# Mutating a nanobody against a carrier domain-containing protein

The target is a carrier domain-containing protein from Bacillaceae: MDYRNIEDIVKGMWLEAFKKNEISTQEDFFDLGGHSLMAAQLVTKMRETFKVNISLLTFFDNSSIESLAERIYQLRAEIENVDSNEIKK

The starting nanobody, numbered sequentially rather than by an antibody scheme, is: QVQLVESGGGLVQPGGSLRLSCAASGFTFSKYLMAWFRQAPGKEREGVSWLTPNGKYATYVDSVKDRFTISRHNANNTVYLQMNMLKPEDTAIYYCAALDLEVHGLGEPFYKYWGQGTQVTVSS

Modelled complex:
């Protein structure tokens, strides 16, 4: 799954959660009116969708669409690299 | 040792106000999300309010929104709950709780540290 696809999926989650047609990928989740209960729900959804171990800390430290998508991309790339290295053993 | 100690509870008439405090020690308070829970007689303990580690973003359940205000003072390791326009339904034991953000939810099992609670009674 490439970065653009991850960003589009995260953006879709934001658009649905805030009931908006457009959101800047650089705008902060909490400045948009997001709150901690909403954040916990989104973390659960992203863990299921991307199959990565995202925590509330990850979300709070990367609280824009762009920054969170970048972190998810890095986490997924680590998983793919481990799988690759197992084959080469 | 870790301690969370609530204070400020008491008996108050409907429409009155109380300010709860929770003094923390034994952990890096400024790194934790702080929350208030309450348990009414015969009911399960429920979350009431949540405050991010930097104190910037507060969350409330609908039943207390616009009446309760959570705040924290990280230099003093203290979280507060200002309760205004109190109703008989607010009668409960109030607990402060600390959450390490390395978890993925805000439900009761995710909290690492709990206070002993302070009683709030709203009655004529």
């Amino acid at each position: 799954m490439d970065y653009r696809n991850i960003e589009d999926i995260v953006k879709g989650m934001w658009l649905e959660a805030f009931k908006k047609n457009e959101i800047s990928t650089q705008e902060d989740f909490f400045d948009l009116g997001g709150h901690s209960l909403m954040a916990a729900q989104l973390v659960t959804k992203m863990r299921e969708t991307f199959k990565v171990n995202i925590s509330l800390l990850t979300f709070f430290d990367n609280s824009s669409i762009e920054s969170l998508a970048e972190r998810i991309y890095q986490l997924r790339a680590e998983i793919e690299n481990v799988d690759s290295n197992e084959i080469k053993k | 040792q870790v301690q969370l100690v609530e204070s400020g509870g008491g008996l108050v008439q409907p429409g009155g106000s109380l300010r709860l405090s929770c003094a923390a020690s034994g952990f890096t308070f400024s790194k934790y999300l702080m929350a208030w829970f309450r348990q009414a007689p015969g009911k399960e303990r429920e979350g009431v309010s949540w405050l991010t580690p930097n104190g910037k973003y507060a969350t409330y359940v609908d039943s207390v929104k616009d009446r309760f205000t959570i705040s924290r003072h990280n230099a003093n390791n203290t979280v507060y709950l200002q309760m205004n326009m109190l109703k008989p339904e607010d009668t409960a034991i109030y607990y402060c709780a600390a959450l390490d953000l390395e978890v993925h939810g805000l439900g009761e099992p995710f909290y690492k540290y709990w206070g002993q609670g302070t009683q709030v009674t709203v009655s004529s």

Every structure and effect described here comes from computational prediction, not from measurement.

## 1. Y57K/H104D

According to the prediction, the Y57K/H104D nanobody binds far worse than the baseline, here the starting design. Y57 in CDR2 rests against target F30, and H104 in CDR3 against target R47. Aspartate might seem a natural partner for arginine, but both rings are lost and the mutant has no reliable modelled position.

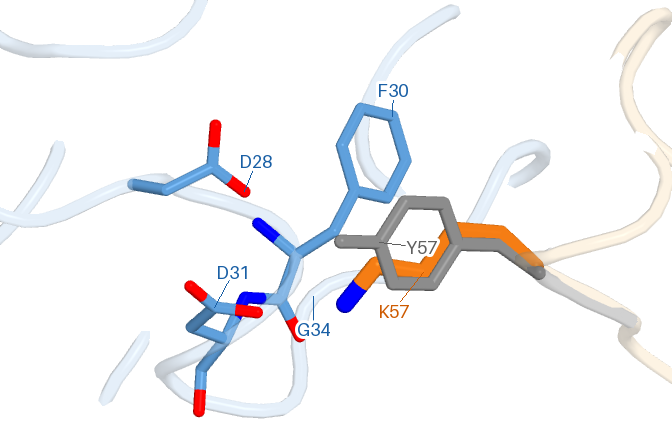
Y57K overlaid on the baseline pose near target F30 and D31, with the old side chain gray, the new one orange and target residues blue. These views use one predicted model apiece and draw its polar contacts as dashes; only those that persist from model to model count as bonds in the text.

## 2. Y57G/L99I

In the model, Y57G/L99I appears to compromise binding severely. Glycine leaves no side chain to meet target F30, whereas L99 in CDR3 only grazes target L56. The lost ring is the likelier cause, though the two mutations are not separated.

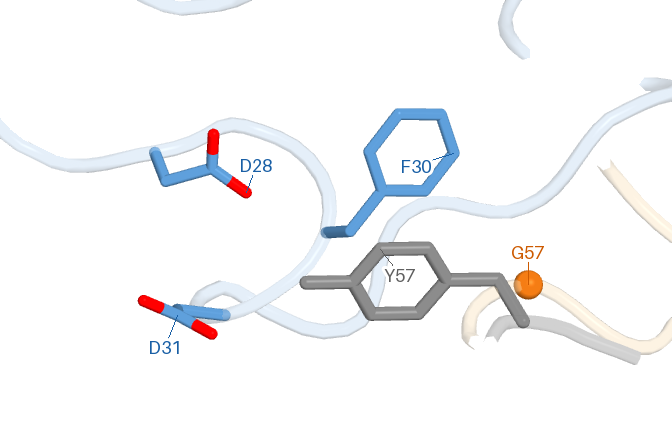
Y57G with target D28, F30 and D31.

## 3. Y57R/T59I

Following Y57R/T59I, the nanobody is predicted to bind much more weakly. T59 in CDR2 touches target H35 and L37 and hydrogen-bonds to the backbone of target S36. Isoleucine keeps threonine's branched shape without its hydroxyl, while arginine replaces the ring beside target F30. Either could matter.

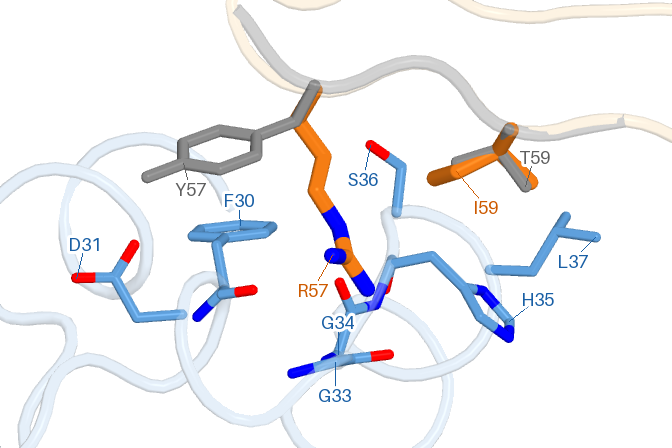
Y57R/T59I overlaid on the baseline pose near target F30, H35, S36 and L37.

## 4. Y57I/L101H

Versus the baseline, Y57I/L101H is expected to bind far worse. L101 in CDR3 nestles against target L56, L57 and F60, and its backbone hydrogen-bonds to those of the two leucines. Polar histidine probably suits this greasy patch poorly, but the ring at binder position 57 disappears too.

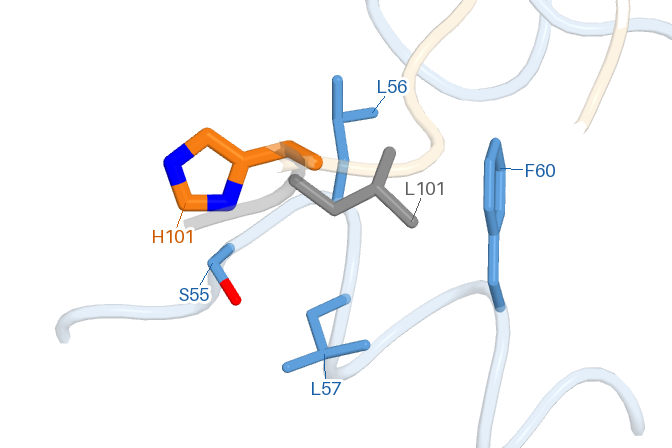
L101H overlaid on the baseline pose near target L56, L57 and F60.

## 5. E102D/V103P

Upon E102D/V103P, the modelled complex forms far less readily. E102 in CDR3 only brushes target S55 and L57, but V103 makes a backbone hydrogen bond with target L56. Proline lacks an amide hydrogen and restricts the backbone, so it may disrupt that pairing. The shorter acid could also contribute.

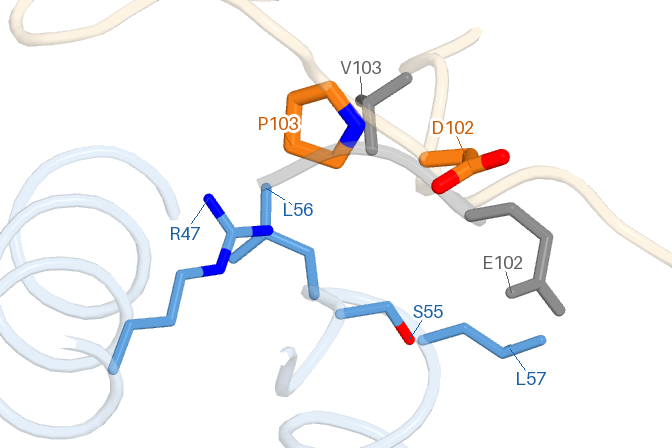
E102D/V103P with target R47, S55, L56 and L57.

## 6. T59R

Where T59R is made, predicted affinity falls steeply. This single mutation shows that position 59 is sensitive. Threonine fits against target H35 and L37 while bonding to the S36 backbone, and a long, charged arginine probably cannot reproduce that close fit.

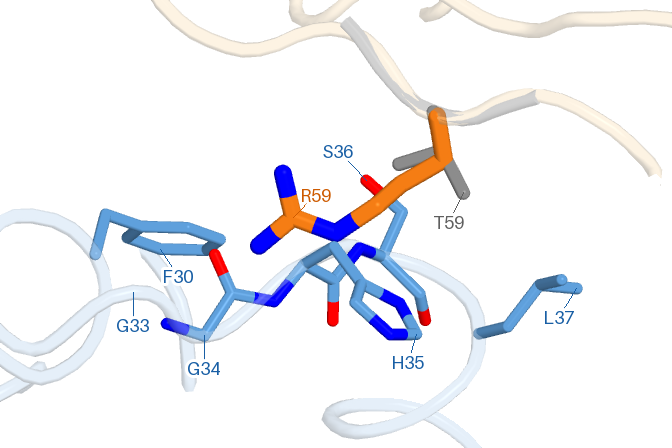
T59R overlaid on the baseline pose near target H35, S36 and L37.

## 7. L101I/V103I

The prediction has L101I/V103I binding far worse than the baseline, with no dependable placement on the target. Both residues stay hydrophobic, so shape is the suspect. Isoleucine branches closer to the backbone than leucine and is larger than valine, which may disturb the backbone pairing with target L56 and L57.

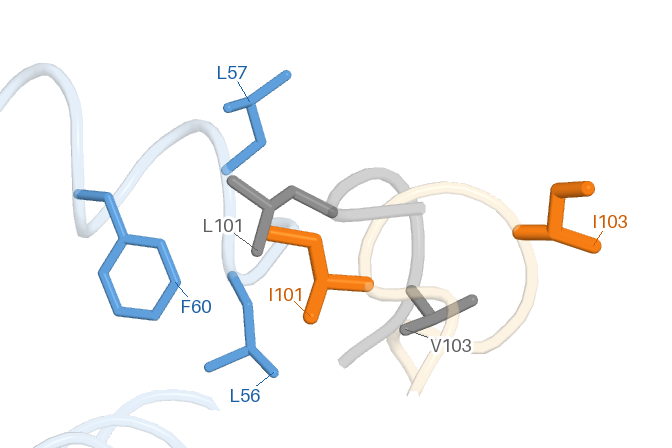
L101I/V103I with target L56, L57 and F60.

## 8. L33T/T52M

L33T/T52M appears to weaken modelled binding greatly. L33 in CDR1 and T52 in CDR2 both lean on target F60. One becomes smaller and more polar, the other longer, so the surface that receives this phenylalanine may no longer match it.

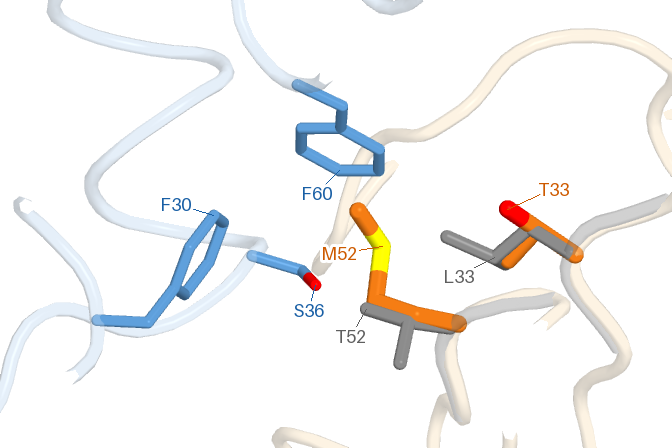
L33T/T52M overlaid on the baseline pose near target F30, S36 and F60.

## 9. V103I/L106I

With V103I/L106I, the nanobody is expected to bind much more weakly. L106 in CDR3 settles among target S36, L37, A40 and L56, where moving a branch could spoil the fit. However, V103I also appears in mutant 7 and could explain both losses.

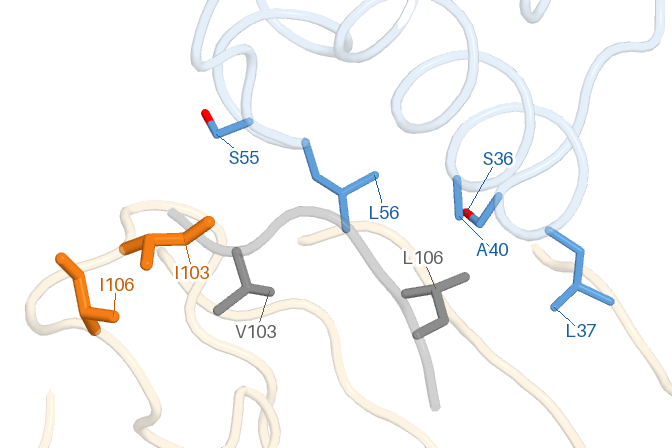
V103I/L106I overlaid on the baseline pose near target S36, L37, A40 and L56.

## 10. Y57H/H104W

Compared with the baseline, Y57H/H104W is predicted to bind better. The partners are unchanged: binder H57 meets target F30, and W104 lies against target R47. Both positions stay aromatic, and tryptophan offers arginine a broader face, which could favor a cation–π interaction. Neither mutation can take the credit alone, and both carry forward into the new baseline.

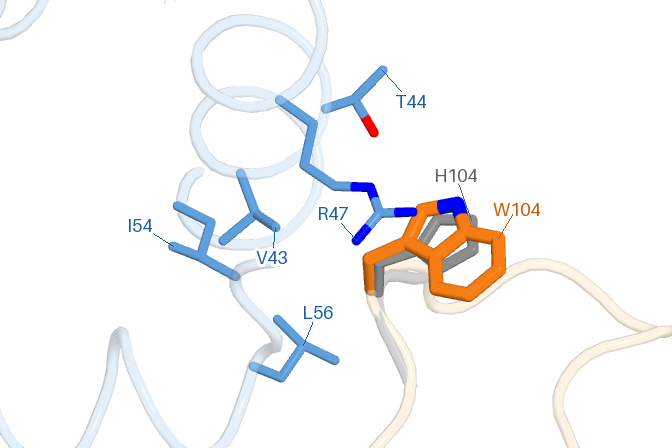
H104W with target V43, T44, R47, I54 and L56.

## 11. L33Y/H57Q

Upon L33Y/H57Q, the complex is predicted to form far less readily. In this baseline, L33 only skims target S36 and F60, yet a bulky tyrosine may still crowd the space. Glutamine retains some of histidine's polarity but offers target F30 no ring.

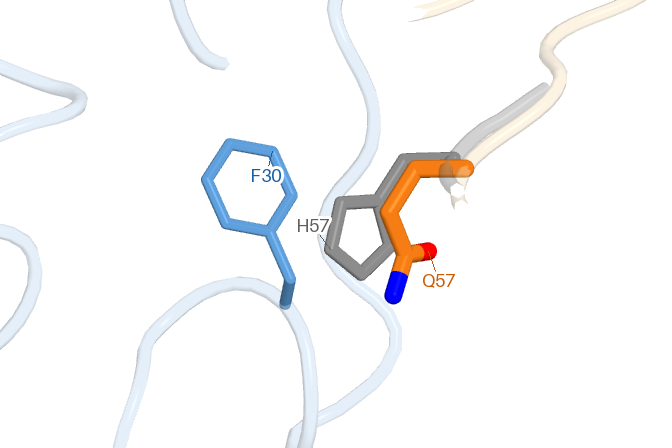
H57Q with target F30.

## 12. G105W

Where G105W is made, computed affinity drops sharply. G105 in CDR3 makes only glancing contact with target A40 and L56, but light contact need not mean spare room. Tryptophan may be too large, or the loop may need a backbone conformation that glycine adopts most easily.

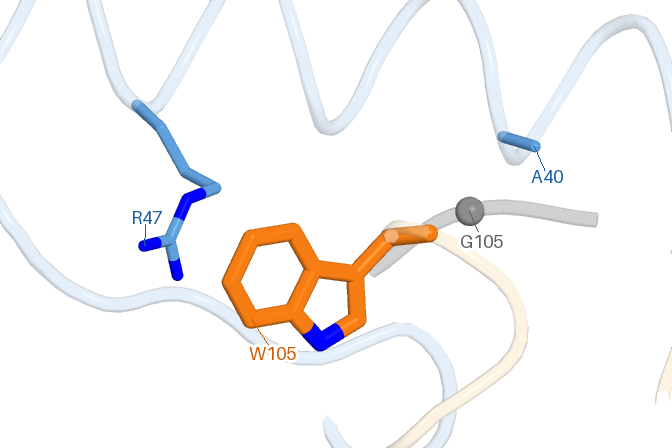
G105W with target A40 and R47.

## 13. T59S/G105A

According to the prediction, T59S/G105A binds far worse than the baseline. Serine keeps a hydroxyl but loses a methyl group that may help threonine fit against target H35 and L37. Alanine adds a methyl where glycine may be needed. Even these small changes, taken together, leave the binding position uncertain.

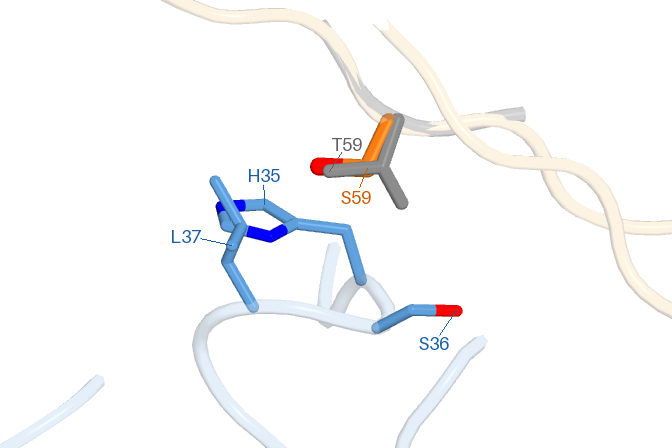
T59S overlaid on the baseline pose near target H35, S36 and L37.

## 14. A58P/W104T

In the model, A58P/W104T appears to damage binding badly. Threonine cannot provide the broad face that W104 presents to target R47. A58 has no lasting contact with the target, but proline there could distort CDR2 between the contacting residues H57 and T59.

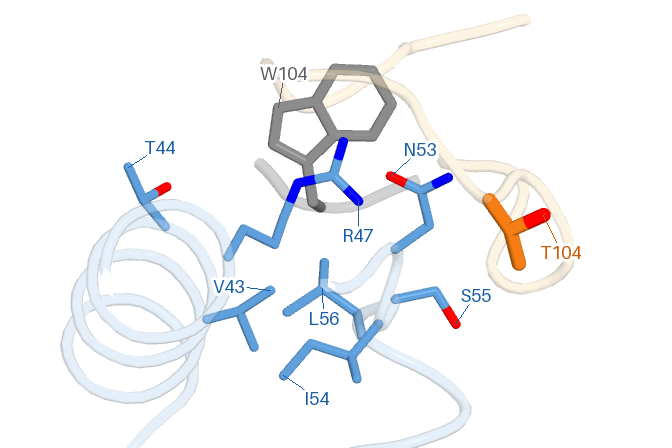
W104T overlaid on the baseline pose near target V43, T44, R47 and I54.

## 15. H57R

Following H57R, predicted binding is much weaker. Here position 57 changes alone, exchanging the ring beside target F30 for a long, charged chain. A preference for an aromatic residue fits every variant at this position, although the other nonaromatic replacements all come with a second mutation.

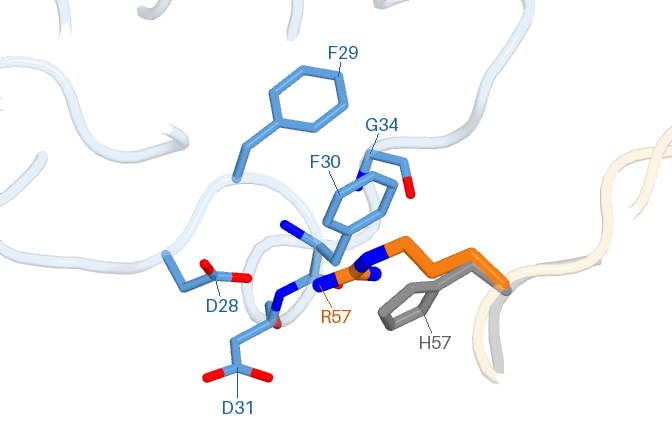
H57R overlaid on the baseline pose near target D28, F30 and D31.

## 16. E102H

Versus the baseline, E102H is modelled to bind better. Glutamate only brushes target S55 and L57, whereas histidine makes firm contact with target L57. A largely uncharged ring plausibly suits that leucine better than a carboxylate does. E102H joins Y57H/H104W in the baseline.

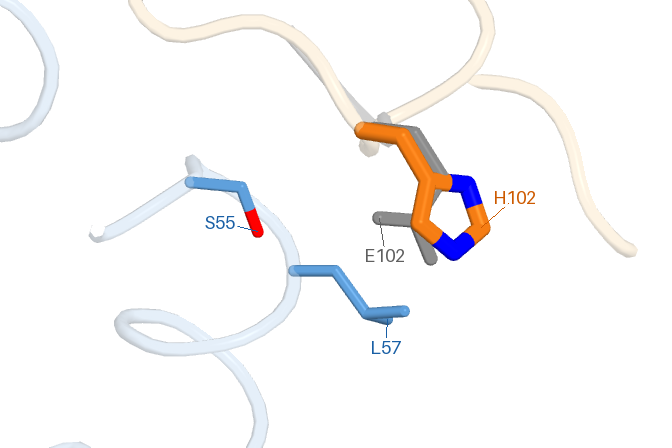
E102H with target S55 and L57.

## 17. V103I/L106R

Upon V103I/L106R, the modelled complex forms much less readily. Arginine brings a charge to the mostly nonpolar site that L106 fills among target S36, L37, A40 and L56. V103I again accompanies a large loss, but since it is never tested alone, its share remains unknown.

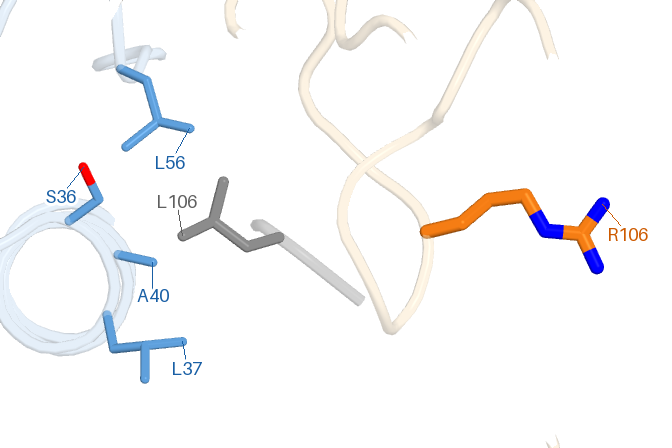
L106R overlaid on the baseline pose near target S36, L37, A40 and L56.

## 18. T59D

Where T59D is made, predicted affinity slips, though less than with T59R. Aspartate still touches target H35 and L37. It loses the hydrogen bond to the target's S36 backbone, bonding instead to H35 and the L37 backbone. The new bonds do not bring a gain, perhaps because partly burying a charge costs more than they return.

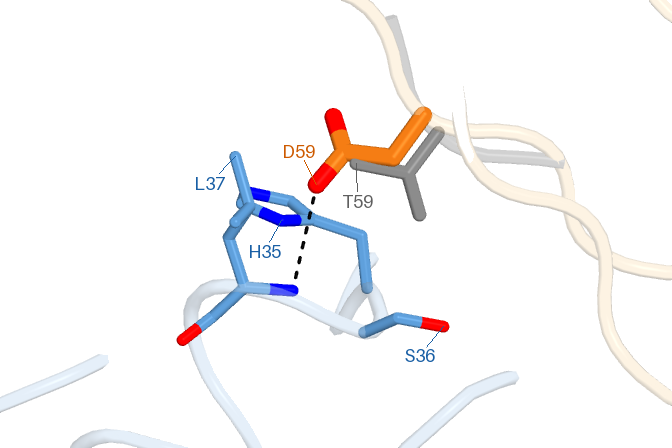
T59D with target H35, S36 and L37.

## 19. W104Q/L106E

The prediction has W104Q/L106E binding far worse than the baseline, with no trustworthy arrangement of the complex. Glutamine removes the ring against target R47, and glutamate puts a charge beside target L37, A40 and L56. Both plausibly hurt, but their effects cannot be separated.

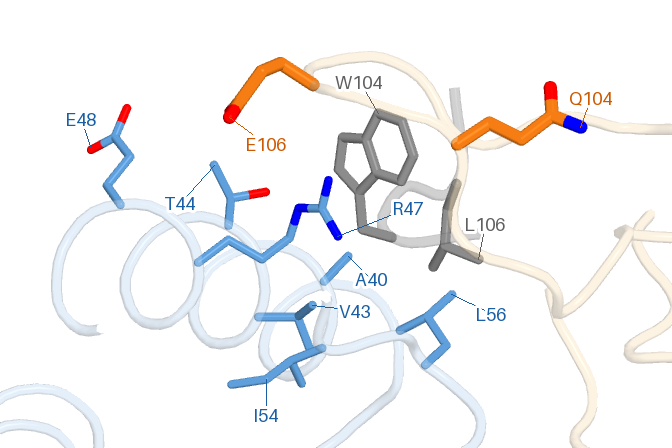
W104Q/L106E overlaid on the baseline pose near target A40, R47 and L56.

## What the target wants from a binder

The best design, Y57H/E102H/H104W, is predicted to bind far better than the starting nanobody, with a moderately confident interface: QVQLVESGGGLVQPGGSLRLSCAASGFTFSKYLMAWFRQAPGKEREGVSWLTPNGKHATYVDSVKDRFTISRHNANNTVYLQMNMLKPEDTAIYYCAALDLHVWGLGEPFYKYWGQGTQVTVSS

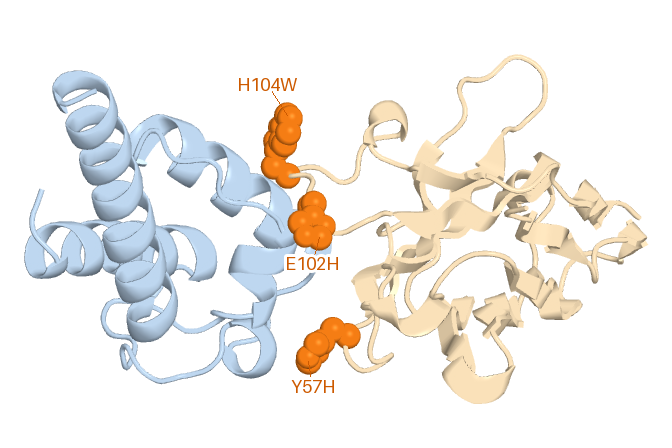
The final complex, with the target pale blue, the binder pale orange and the side chains that differ from the start as orange spheres.

The predictions favor a close fit to a largely helical, hydrophobic surface. In the binder's CDR3, L101 covers target L56, L57 and F60, L106 fills the site around target L37 and A40, and the backbones of L101 and V103 pair with the target's. These residues are best kept, along with glycine at 105. The binder's W50 and T52 also meet target L37 and F60, respectively, though W50 is never varied.

Around this core, the predictions favor rings: histidine or tyrosine at binder position 57 against target F30, histidine at 102 against target L57, and tryptophan at 104, introduced together with H57, against target R47. At binder position 59 they favor threonine, which is small, neutral and able to bond to the target's S36 backbone.

The clearest things to avoid are arginine at binder position 57, arginine or aspartate at 59, and tryptophan at 105. Paired mutations also argue, less directly, against proline in the contacting loops, polar or charged residues at 101 and 106, and even modest isoleucine swaps in CDR3.